The target is a bacterial TfoX N-terminal domain-containing protein.

Target sequence (residues cited without a prefix): MPHTSANGYMFSLLNKDGELGIRFSKEVQEKYIQEWDSGLFKSYNSVMHGYVLVPTHMFEDLDKLAKYLSQSYDYVMSLDPK

Starting antibody Fv (heavy chain H:, light chain L:, each numbered sequentially): VH: QVQLQESGPGLVKPSETLSLTCTVSGFSVSNYLLHWVRQAPGKGLEWLGVITKDGRTRYNTPFTSRLTISVDTSKNQFSLKLSSVTAADTAVYYCARLDTAALAHWGQGTLVTVSS VL: EIVLTQSPDFQSVTPKEKVTITCRASQSVEDYLHWYQQKPDQSPKLLIKHASTLVSGIPSRFSGSGSGTDFTLTINSLEAEDAATYYCQQRVDPLPTFGQGTKLEIK

Folding the sequences together gives this model.
């Protein structure tokens, strides 16, 4: 599966259905699930802990999507390295 | 003090359109996710749909062809229209506001009866 | 669709007793599971959010536990005003769903 990693953590992932998941802290997950009107990301029909599903309409604004990916990168860089 | 209040006709004829308005106070409709939920007499809660802060809507699958949720920011209201109603649409209809991850604020509900 | 199945559907209870209501999800909802109380002729009232976080103003006799698929609402030392129907609700999936409800009545 295509993915991104930093600091030893995966922070974005494409599943088999072409959906994008982005990893965030718990508080940020709750915020973006609400703001995006979305849910948790699934891979192989299982919820992937820490990943929010990117709704398809968000791909219409790649600059905004890139900012969310950067925020996710910053989050995993704040964690203890693996 | 956050308040939501449903209003609209209590009786609707079969095949017609059910139309309800939720009037809110204590917050702006443009700042929150706003939901409609219904409850048939003696039955459980059924989620109908949501309108987002930027005006996008999402509807529960059985209602996608019949349901319209809209917002009027100038009146601080949001609305529900359900077309082609039958007796199965008889229910108490609630509007609700999502806080964080849960429906924390609910209207008092309004009964709509679908009958000839 | 994530199906939430509550148990029991109905329970006749005695004041001062401990009451336990369960909610089982058809797939993991992590801790995005919320509990509502609905008294007769009233709208639902949020009791517990995120499985275990008690909402401000709700009596401490209410508590919630669980994660993933199995969740429990507990009422320690039941009071008469707790006679109501209780619903669990998930919001991990873009399609929110409710359990079928558990009705508590006082003996």
């Amino acid at each position: 599966m295509p993915h991104t990693s930093a600091n030893g953590y995966m922070f974005s992932l494409l599943n088999k259905d072409g959906e994008l998941g982005i990893r965030f802290s718990k508080e940020v997950q709750e915020k973006y699930i609400q703001e995006w009107d979305s849910g948790l990301f699934k891979s192989y029909n299982s919820v992937m802990h820490g990943y929010v599903l990117v709704p398809t309409h968000m791909f219409e604004d790649l600059d905004k999507l890139a900012k969310y990916l950067s925020q996710s990168y910053d989050y995993v860089m704040s964690l203890d390295p693996k | 003090q956050v308040q939501l209040q449903e209003s609209g006709p209590g009786l609707v004829k079969p095949s017609e359109t059910l139309s309800l308005t939720c009037t809110v106070s204590g917050f702006s409709v443009s700042n929150y996710l706003l939901h409609w939920v219904r409850q048939a007499p003696g039955k459980g809660l059924e989620w109908l749909g949501v309108i987002t802060k930027d005006g996008r809507t999402r509807y529960n699958t059985p209602f996608t062809s019949r349901l319209t949720i809209s917002v009027d920011t100038s009146k601080n209201q949001f609305s529900l229209k359900l077309s082609s109603v039958t007796a199965a649409d008889t229910a108490v209809y609630y509007c609700a506001r999502l806080d964080t991850a849960a429906l924390a604020h609910w209207g008092q509900g309004t009964l709509v009866t679908v009958s000839s | 669709e994530i199906v939430l199945t509550q148990s029991p559907d109905f329970q006749s209870v005695t004041p001062k007793e401990k009451v336990t209501i369960t909610c089982r999800a058809s797939q993991s909802v992590e801790d995005y599971l919320h509990w509502y109380q609905q008294k007769p002729d009233q709208s639902p009232k949020l009791l517990i959010k995120h499985a275990s976080t008690l909402v401000s103003g709700i009596p401490s006799r209410f508590s919630g536990s669980g994660s993933g698929t199995d969740f429990t609402l507990t009422i320690n030392s039941l009071e008469a005003e707790d006679a109501a129907t209780y619903y669990c609700q998930q919001r991990v999936d873009p399609l929110p769903t409710f359990g079928q409800g558990t009705k508590l009545e006082i003996k």

All structures and outcomes here are computed predictions, and none has been tested by experiment.

## Step 1: Trading away charges

With H:Arg56→Ile/L:Glu30→Ala, predicted binding comes out far weaker than for the starting design, which remains the incumbent. H:Arg56 in CDR-H2 hydrogen-bonds to target His57, while L:Glu30 in CDR-L1 lies against Leu40, Val47 and His49 and hydrogen-bonds to the last. Neither new side chain can form such bonds, a plausible cost, but the variant has no reliable pose to inspect.

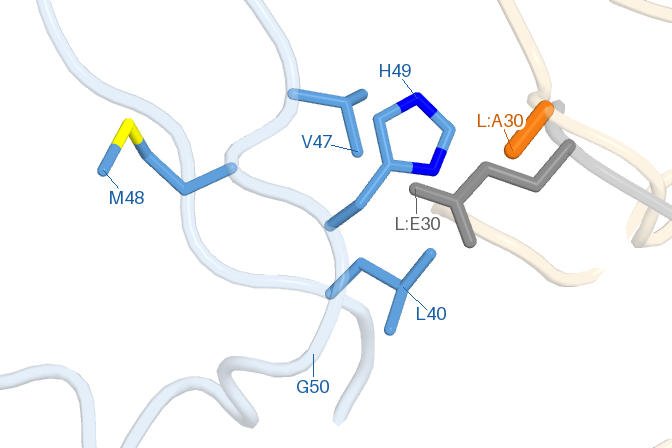
L:Glu30→Ala, with the old side chain gray, the new one orange, and target residues including Leu40, Val47 and His49 blue. Dashes in these pictures mark polar contacts in a single prediction; a bond that most other predictions lack is treated as absent in the text.

## Step 2: Light-chain charges

For L:Tyr32→Arg/L:Arg91→Glu, the predicted consequence is that binding worsens sharply. In the incumbent, L:Tyr32 rests on target Lys26, Glu30, Ile33 and Leu40, and L:Arg91 in CDR-L3 forms a salt bridge with Asp37. The variant cannot be placed with confidence, but removing the ring and setting an acid beside Asp37 could both hurt.

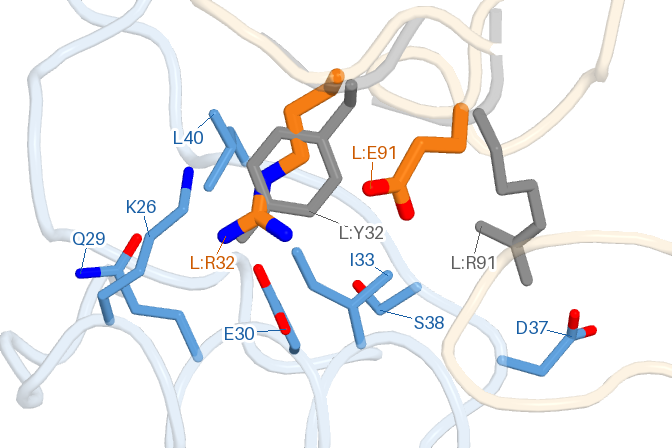
L:Tyr32→Arg/L:Arg91→Glu, laid onto the earlier design's pose, near target Lys26, Ile33, Asp37 and Leu40.

## Step 3: Around target Asp37

The H:Leu33→His/L:Arg91→Lys variant is predicted to bind the target far better, and it becomes the incumbent. In CDR-H1, leucine simply leans on target Gln34, whereas histidine hydrogen-bonds to the backbone of Gln34, Glu35 and Asp37. A compact polar ring may suit this helix end, where backbone groups lack helical partners. L:Lys91 keeps arginine's bonds to Asp37 and Ser38, and H:Lys53 gains a salt bridge with Glu35. The changes arrive together, so neither earns sole credit.

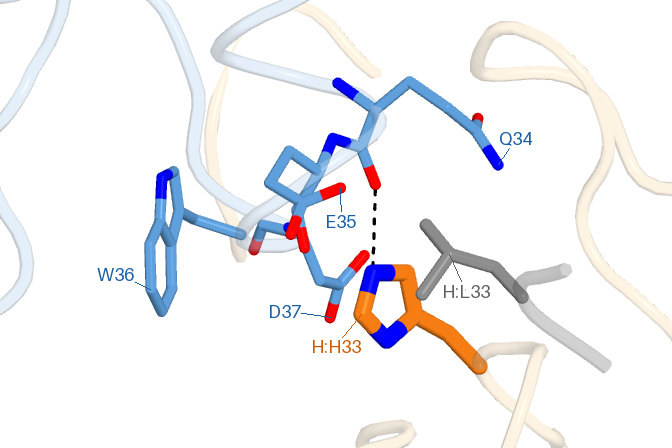
H:Leu33→His beside target Gln34, Glu35, Trp36 and Asp37.

## Step 4: A larger ring in CDR-H1

With H:His33→Tyr/H:Arg56→Ile/L:Asp93→Glu, what happens to modelled binding is that it goes down steeply. Tyrosine bonds to the backbone of target Trp36 in place of histidine's partners, and the bridge from H:Lys53 to Glu35 disappears. H:Ile56 still touches His57, and L:Glu93 still pairs with Lys42. The larger ring may fit the helix end poorly, though it is not tested alone.

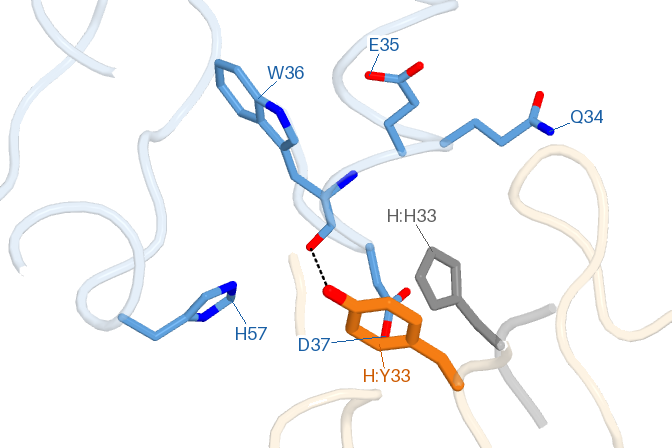
H:His33→Tyr beside target Gln34, Glu35, Trp36 and Asp37.

## Step 5: Amides in CDR-L3

Incorporating L:Asp93→Gln/L:Pro94→Asn is predicted to leave affinity about the same, so the incumbent stays. L:Gln93 gives up the salt bridge to target Lys42, but lies against Lys42 and Leu53 and bonds to the Leu40 backbone. L:Asn94 only grazes the target, where proline sits against Ser38 and Leu53. Gains and losses may cancel.

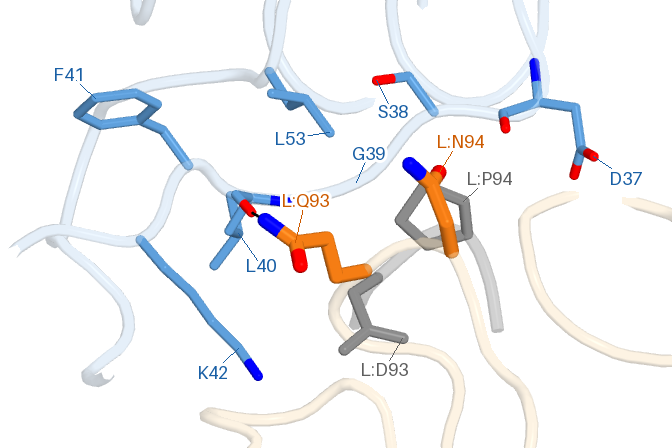
L:Asp93→Gln/L:Pro94→Asn near target Ser38, Leu40, Lys42 and Leu53.

## Step 6: The CDR-L1 acids

For the L:Glu30→Asp/L:Asp31→Thr variant, we'd expect binding to be weaker than the incumbent's. The salt bridge to target Lys26 shifts from L:Asp31 to L:Asp30, with threonine offering only a hydrogen bond. The shorter acid keeps its bond to His49 but loses Val47. The original pair may span this patch better.

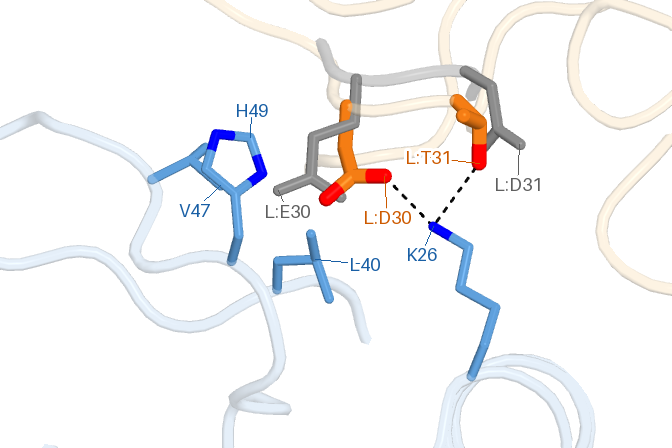
L:Glu30→Asp/L:Asp31→Thr with target Lys26, Leu40, Val47 and His49.

## Step 7: Nonpolar side chains in CDR-H3

With H:Leu98→Met/H:Ala101→Leu, computed binding comes out stronger than for the incumbent, and both changes carry forward. H:Met98 makes a backbone hydrogen bond to target Gln34, which leucine hardly reaches. H:Leu101 keeps alanine's backbone bond to Gln34 and adds packing against Ile33 and Gln34. Covering more of the helix plausibly helps, though the contributions cannot be separated.

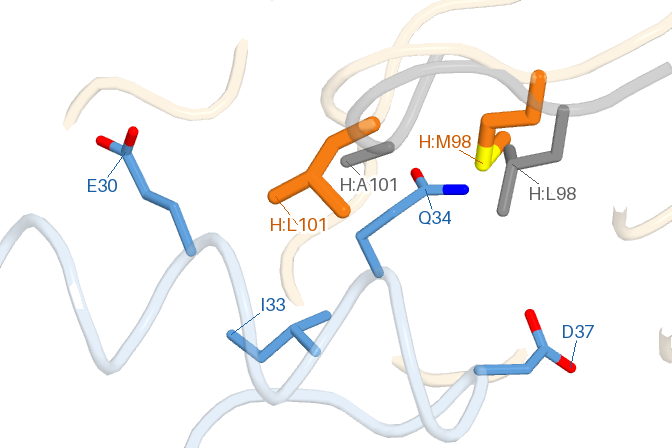
H:Leu98→Met/H:Ala101→Leu with target Glu30, Ile33, Gln34 and Asp37.

## Step 8: Smaller residues in both chains

The predicted consequence of H:Arg56→Asn/L:Pro94→Gly is that binding worsens greatly. In this incumbent, H:Arg56 both contacts target His57 and forms a salt bridge with Glu60; the shorter, neutral asparagine retains only His57. Glycine loses proline's contacts with Ser38 and Leu53 and may loosen the loop. L:Tyr32 also slips off Ile33.

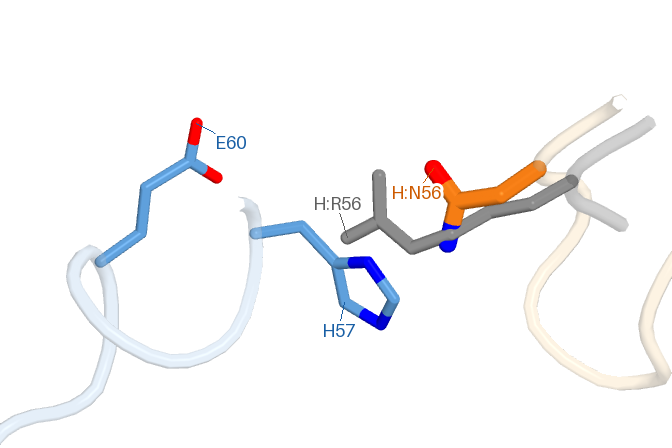
H:Arg56→Asn with target His57 and Glu60.

## Step 9: Bulk at the rim

The H:Lys53→Arg/H:Asp99→Gln/L:Ser28→Trp variant is predicted to bind the target far worse. H:Arg53 preserves the bridge to target Glu35, and H:Gln99 stays marginal. Tryptophan covers Val47 and His49, where serine merely brushes Val47, but L:Glu30 loses its packing on Val47 and its bond to His49. One reading is that the indole displaces a useful neighbor.

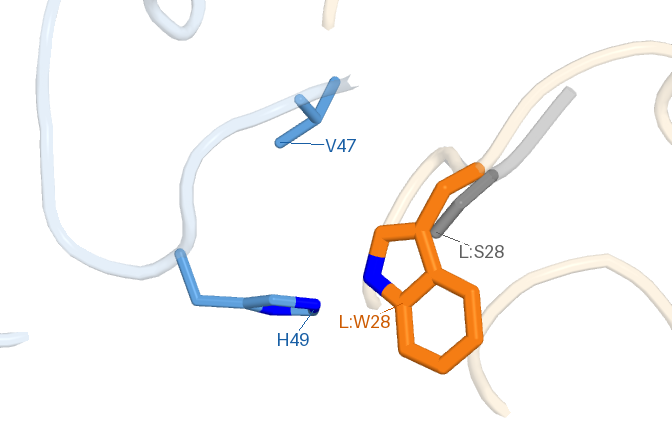
L:Ser28→Trp with target Val47 and His49.

## Step 10: Exchanging lysine and arginine

What happens to predicted binding with H:Arg58→Lys/L:Lys91→Arg is that it more or less stays put, and the incumbent is kept. Both positions retain their salt bridges to target Asp37 and their hydrogen bonds to the nearby target backbone. Positive charge seems to matter more here than which residue supplies it.

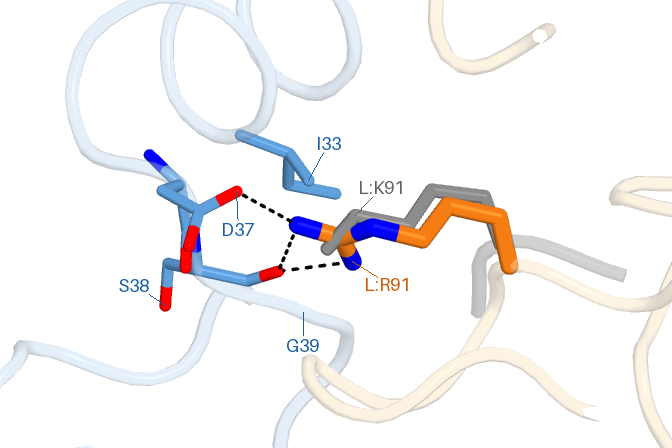
L:Lys91→Arg with target Ile33, Asp37, Ser38 and Gly39.

## Step 11: Proline, methionine and phenylalanine

Incorporating H:Leu101→Pro/L:Ser28→Met/L:Tyr32→Phe is expected to reduce affinity severely. No trustworthy pose emerges, so only the old contacts can guide us. Proline lacks an amide hydrogen and restricts the backbone, which could disrupt the bond H:Leu101 makes to target Gln34. Phenylalanine removes the hydroxyl from a well-packed ring, and methionine adds bulk near Val47. Any of these could contribute.

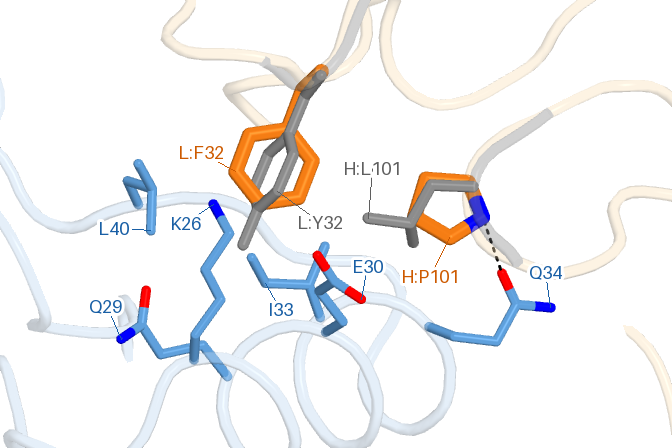
H:Leu101→Pro/L:Tyr32→Phe with target Lys26, Glu30, Ile33, Gln34 and Leu40.

## Step 12: Two reversions and an indole

For the H:His33→Leu/H:Leu101→Ala/L:Tyr32→Trp variant, we'd expect weaker binding than the incumbent's. H:Leu33 touches the helix end but cannot make histidine's bonds to the target backbone, and H:Ala101 loses leucine's hold on Ile33 and Gln34. Tryptophan keeps tyrosine's contacts and adds Gln29. The result agrees with steps 3 and 7, but leaves tryptophan's own effect unknown.

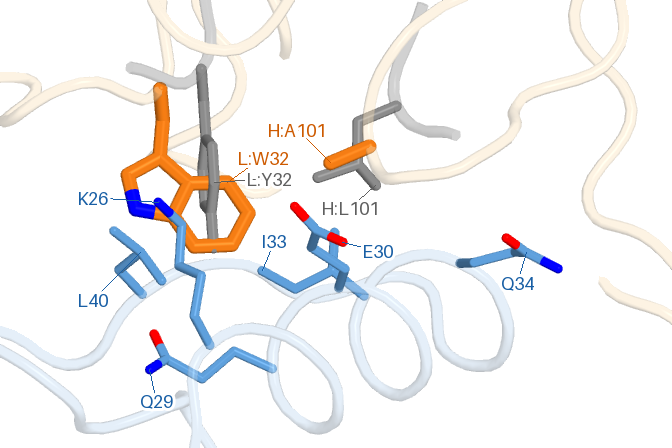
H:Leu101→Ala/L:Tyr32→Trp with target Lys26, Gln29, Ile33, Gln34 and Leu40.

## Step 13: Changes across three loops

With H:Asp99→Glu/L:His50→Leu/L:Val92→Ala, predicted binding comes out stronger, and this variant becomes the incumbent. Like their predecessors, H:Glu99 only skims target Gln34, and L:Leu50 in CDR-L2 only skims target Glu30. L:Ala92 keeps valine's packing and backbone-to-backbone bond with Leu40. These contacts do not explain the gain, although new packing of H:Leu101 on Glu30 and L:Pro94 on Gly39 hints at a subtle resettling.

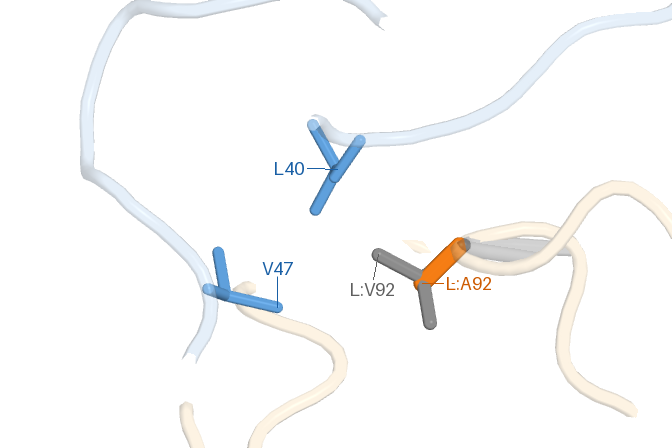
L:Val92→Ala with target Leu40 and Val47.

## Step 14: An aromatic in CDR-H3

For H:Leu101→Tyr/L:Asp31→Glu, the computed consequence is that binding worsens by a wide margin. Tyrosine still covers target Glu30, Ile33 and Gln34, but trades the backbone bond to Gln34 for bonds to the backbone of Glu30 and Lys31. L:Glu31 remains paired with Lys26 and close to the like charge of target Glu30. The lost bond may matter, but the contacts do not clearly account for so large a drop.

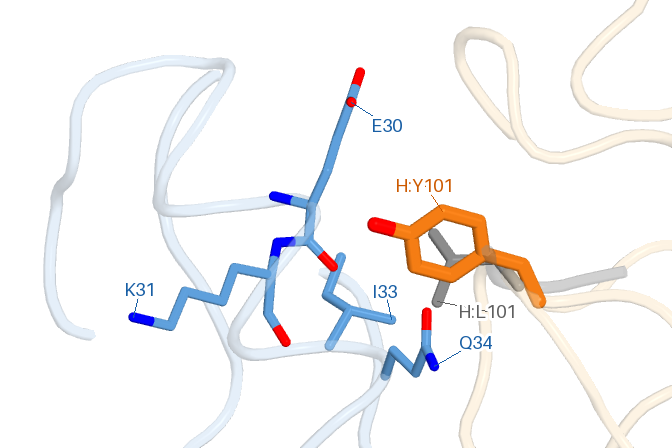
H:Leu101→Tyr with target Glu30, Lys31, Ile33 and Gln34.

## Step 15: Polar residues by the helix

The H:Met98→Gln/L:Leu50→His variant is predicted to bind the target worse. Glutamine packs against and hydrogen-bonds to target Gln34, which methionine now scarcely touches. L:His50 remains peripheral, while H:Leu101 loses its packing on target Glu30. The new hydrogen bond may not repay the cost of stripping water from polar groups.

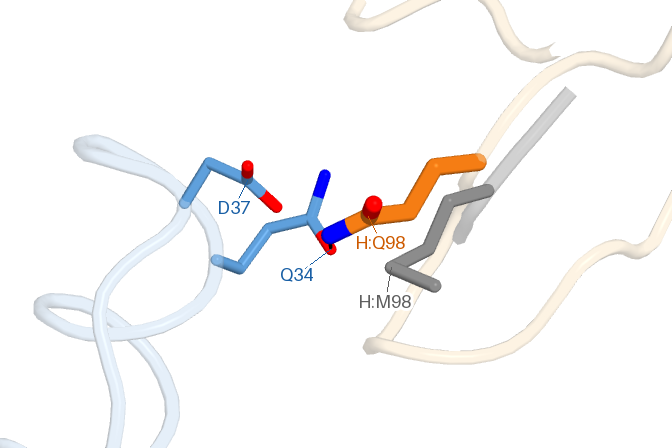
H:Met98→Gln with target Gln34 and Asp37.

## What the target wants

The best design overall comes from step 13 and is predicted to bind far better than the start, with a confidently modelled interface. It carries H:Leu33→His/H:Leu98→Met/H:Asp99→Glu/H:Ala101→Leu and L:His50→Leu/L:Arg91→Lys/L:Val92→Ala.

Final sequence: VH: QVQLQESGPGLVKPSETLSLTCTVSGFSVSNYHLHWVRQAPGKGLEWLGVITKDGRTRYNTPFTSRLTISVDTSKNQFSLKLSSVTAADTAVYYCARMETLALAHWGQGTLVTVSS VL: EIVLTQSPDFQSVTPKEKVTITCRASQSVEDYLHWYQQKPDQSPKLLIKLASTLVSGIPSRFSGSGSGTDFTLTINSLEAEDAATYYCQQKADPLPTFGQGTKLEIK

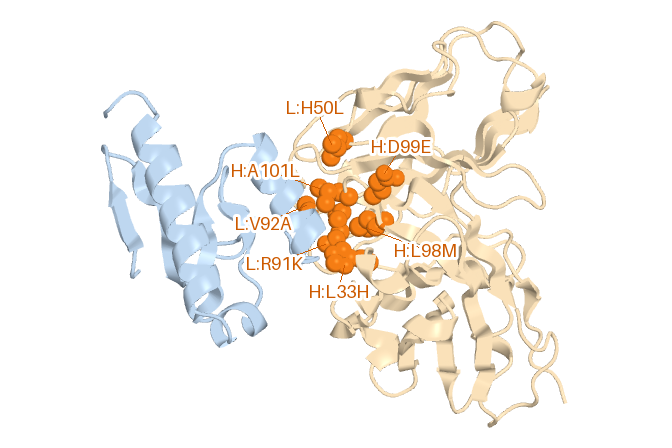
The final complex, with the target pale blue, the binder pale orange, and side chains that differ from the start as orange spheres.

Because every step combines changes, preferences at single positions are inferences. Around target Gln34 to Asp37, the predictions favor a compact hydrogen-bonding ring, H:His33, with positive charges from H:Lys53 toward Glu35 and from H:Arg58 and L:Lys91 toward Asp37. Lysine or arginine appears acceptable at the latter two. Along the helix face around Ile33, they favor H:Leu101 and L:Tyr32, with nonpolar H:Met98 and L:Leu50 nearby.

Toward the edges, they favor the long, positive H:Arg56 at target His57 and Glu60, L:Glu30 at Val47 and His49, and L:Asp31 at Lys26. Small L:Ala92 suffices for the backbone bond to Leu40, while L:Asp93 and L:Pro94 tolerate joint replacement by amides.

The predictions disfavor variants that strip the edge charges of H:Arg56 or L:Glu30, face target Asp37 with an acid, add bulk at L:Ser28, put tyrosine in place of H:His33, or replace H:Leu101 with proline or tyrosine. They favor preserving the backbone hydrogen bonds and charge pairs around the helix end over simply adding contacts.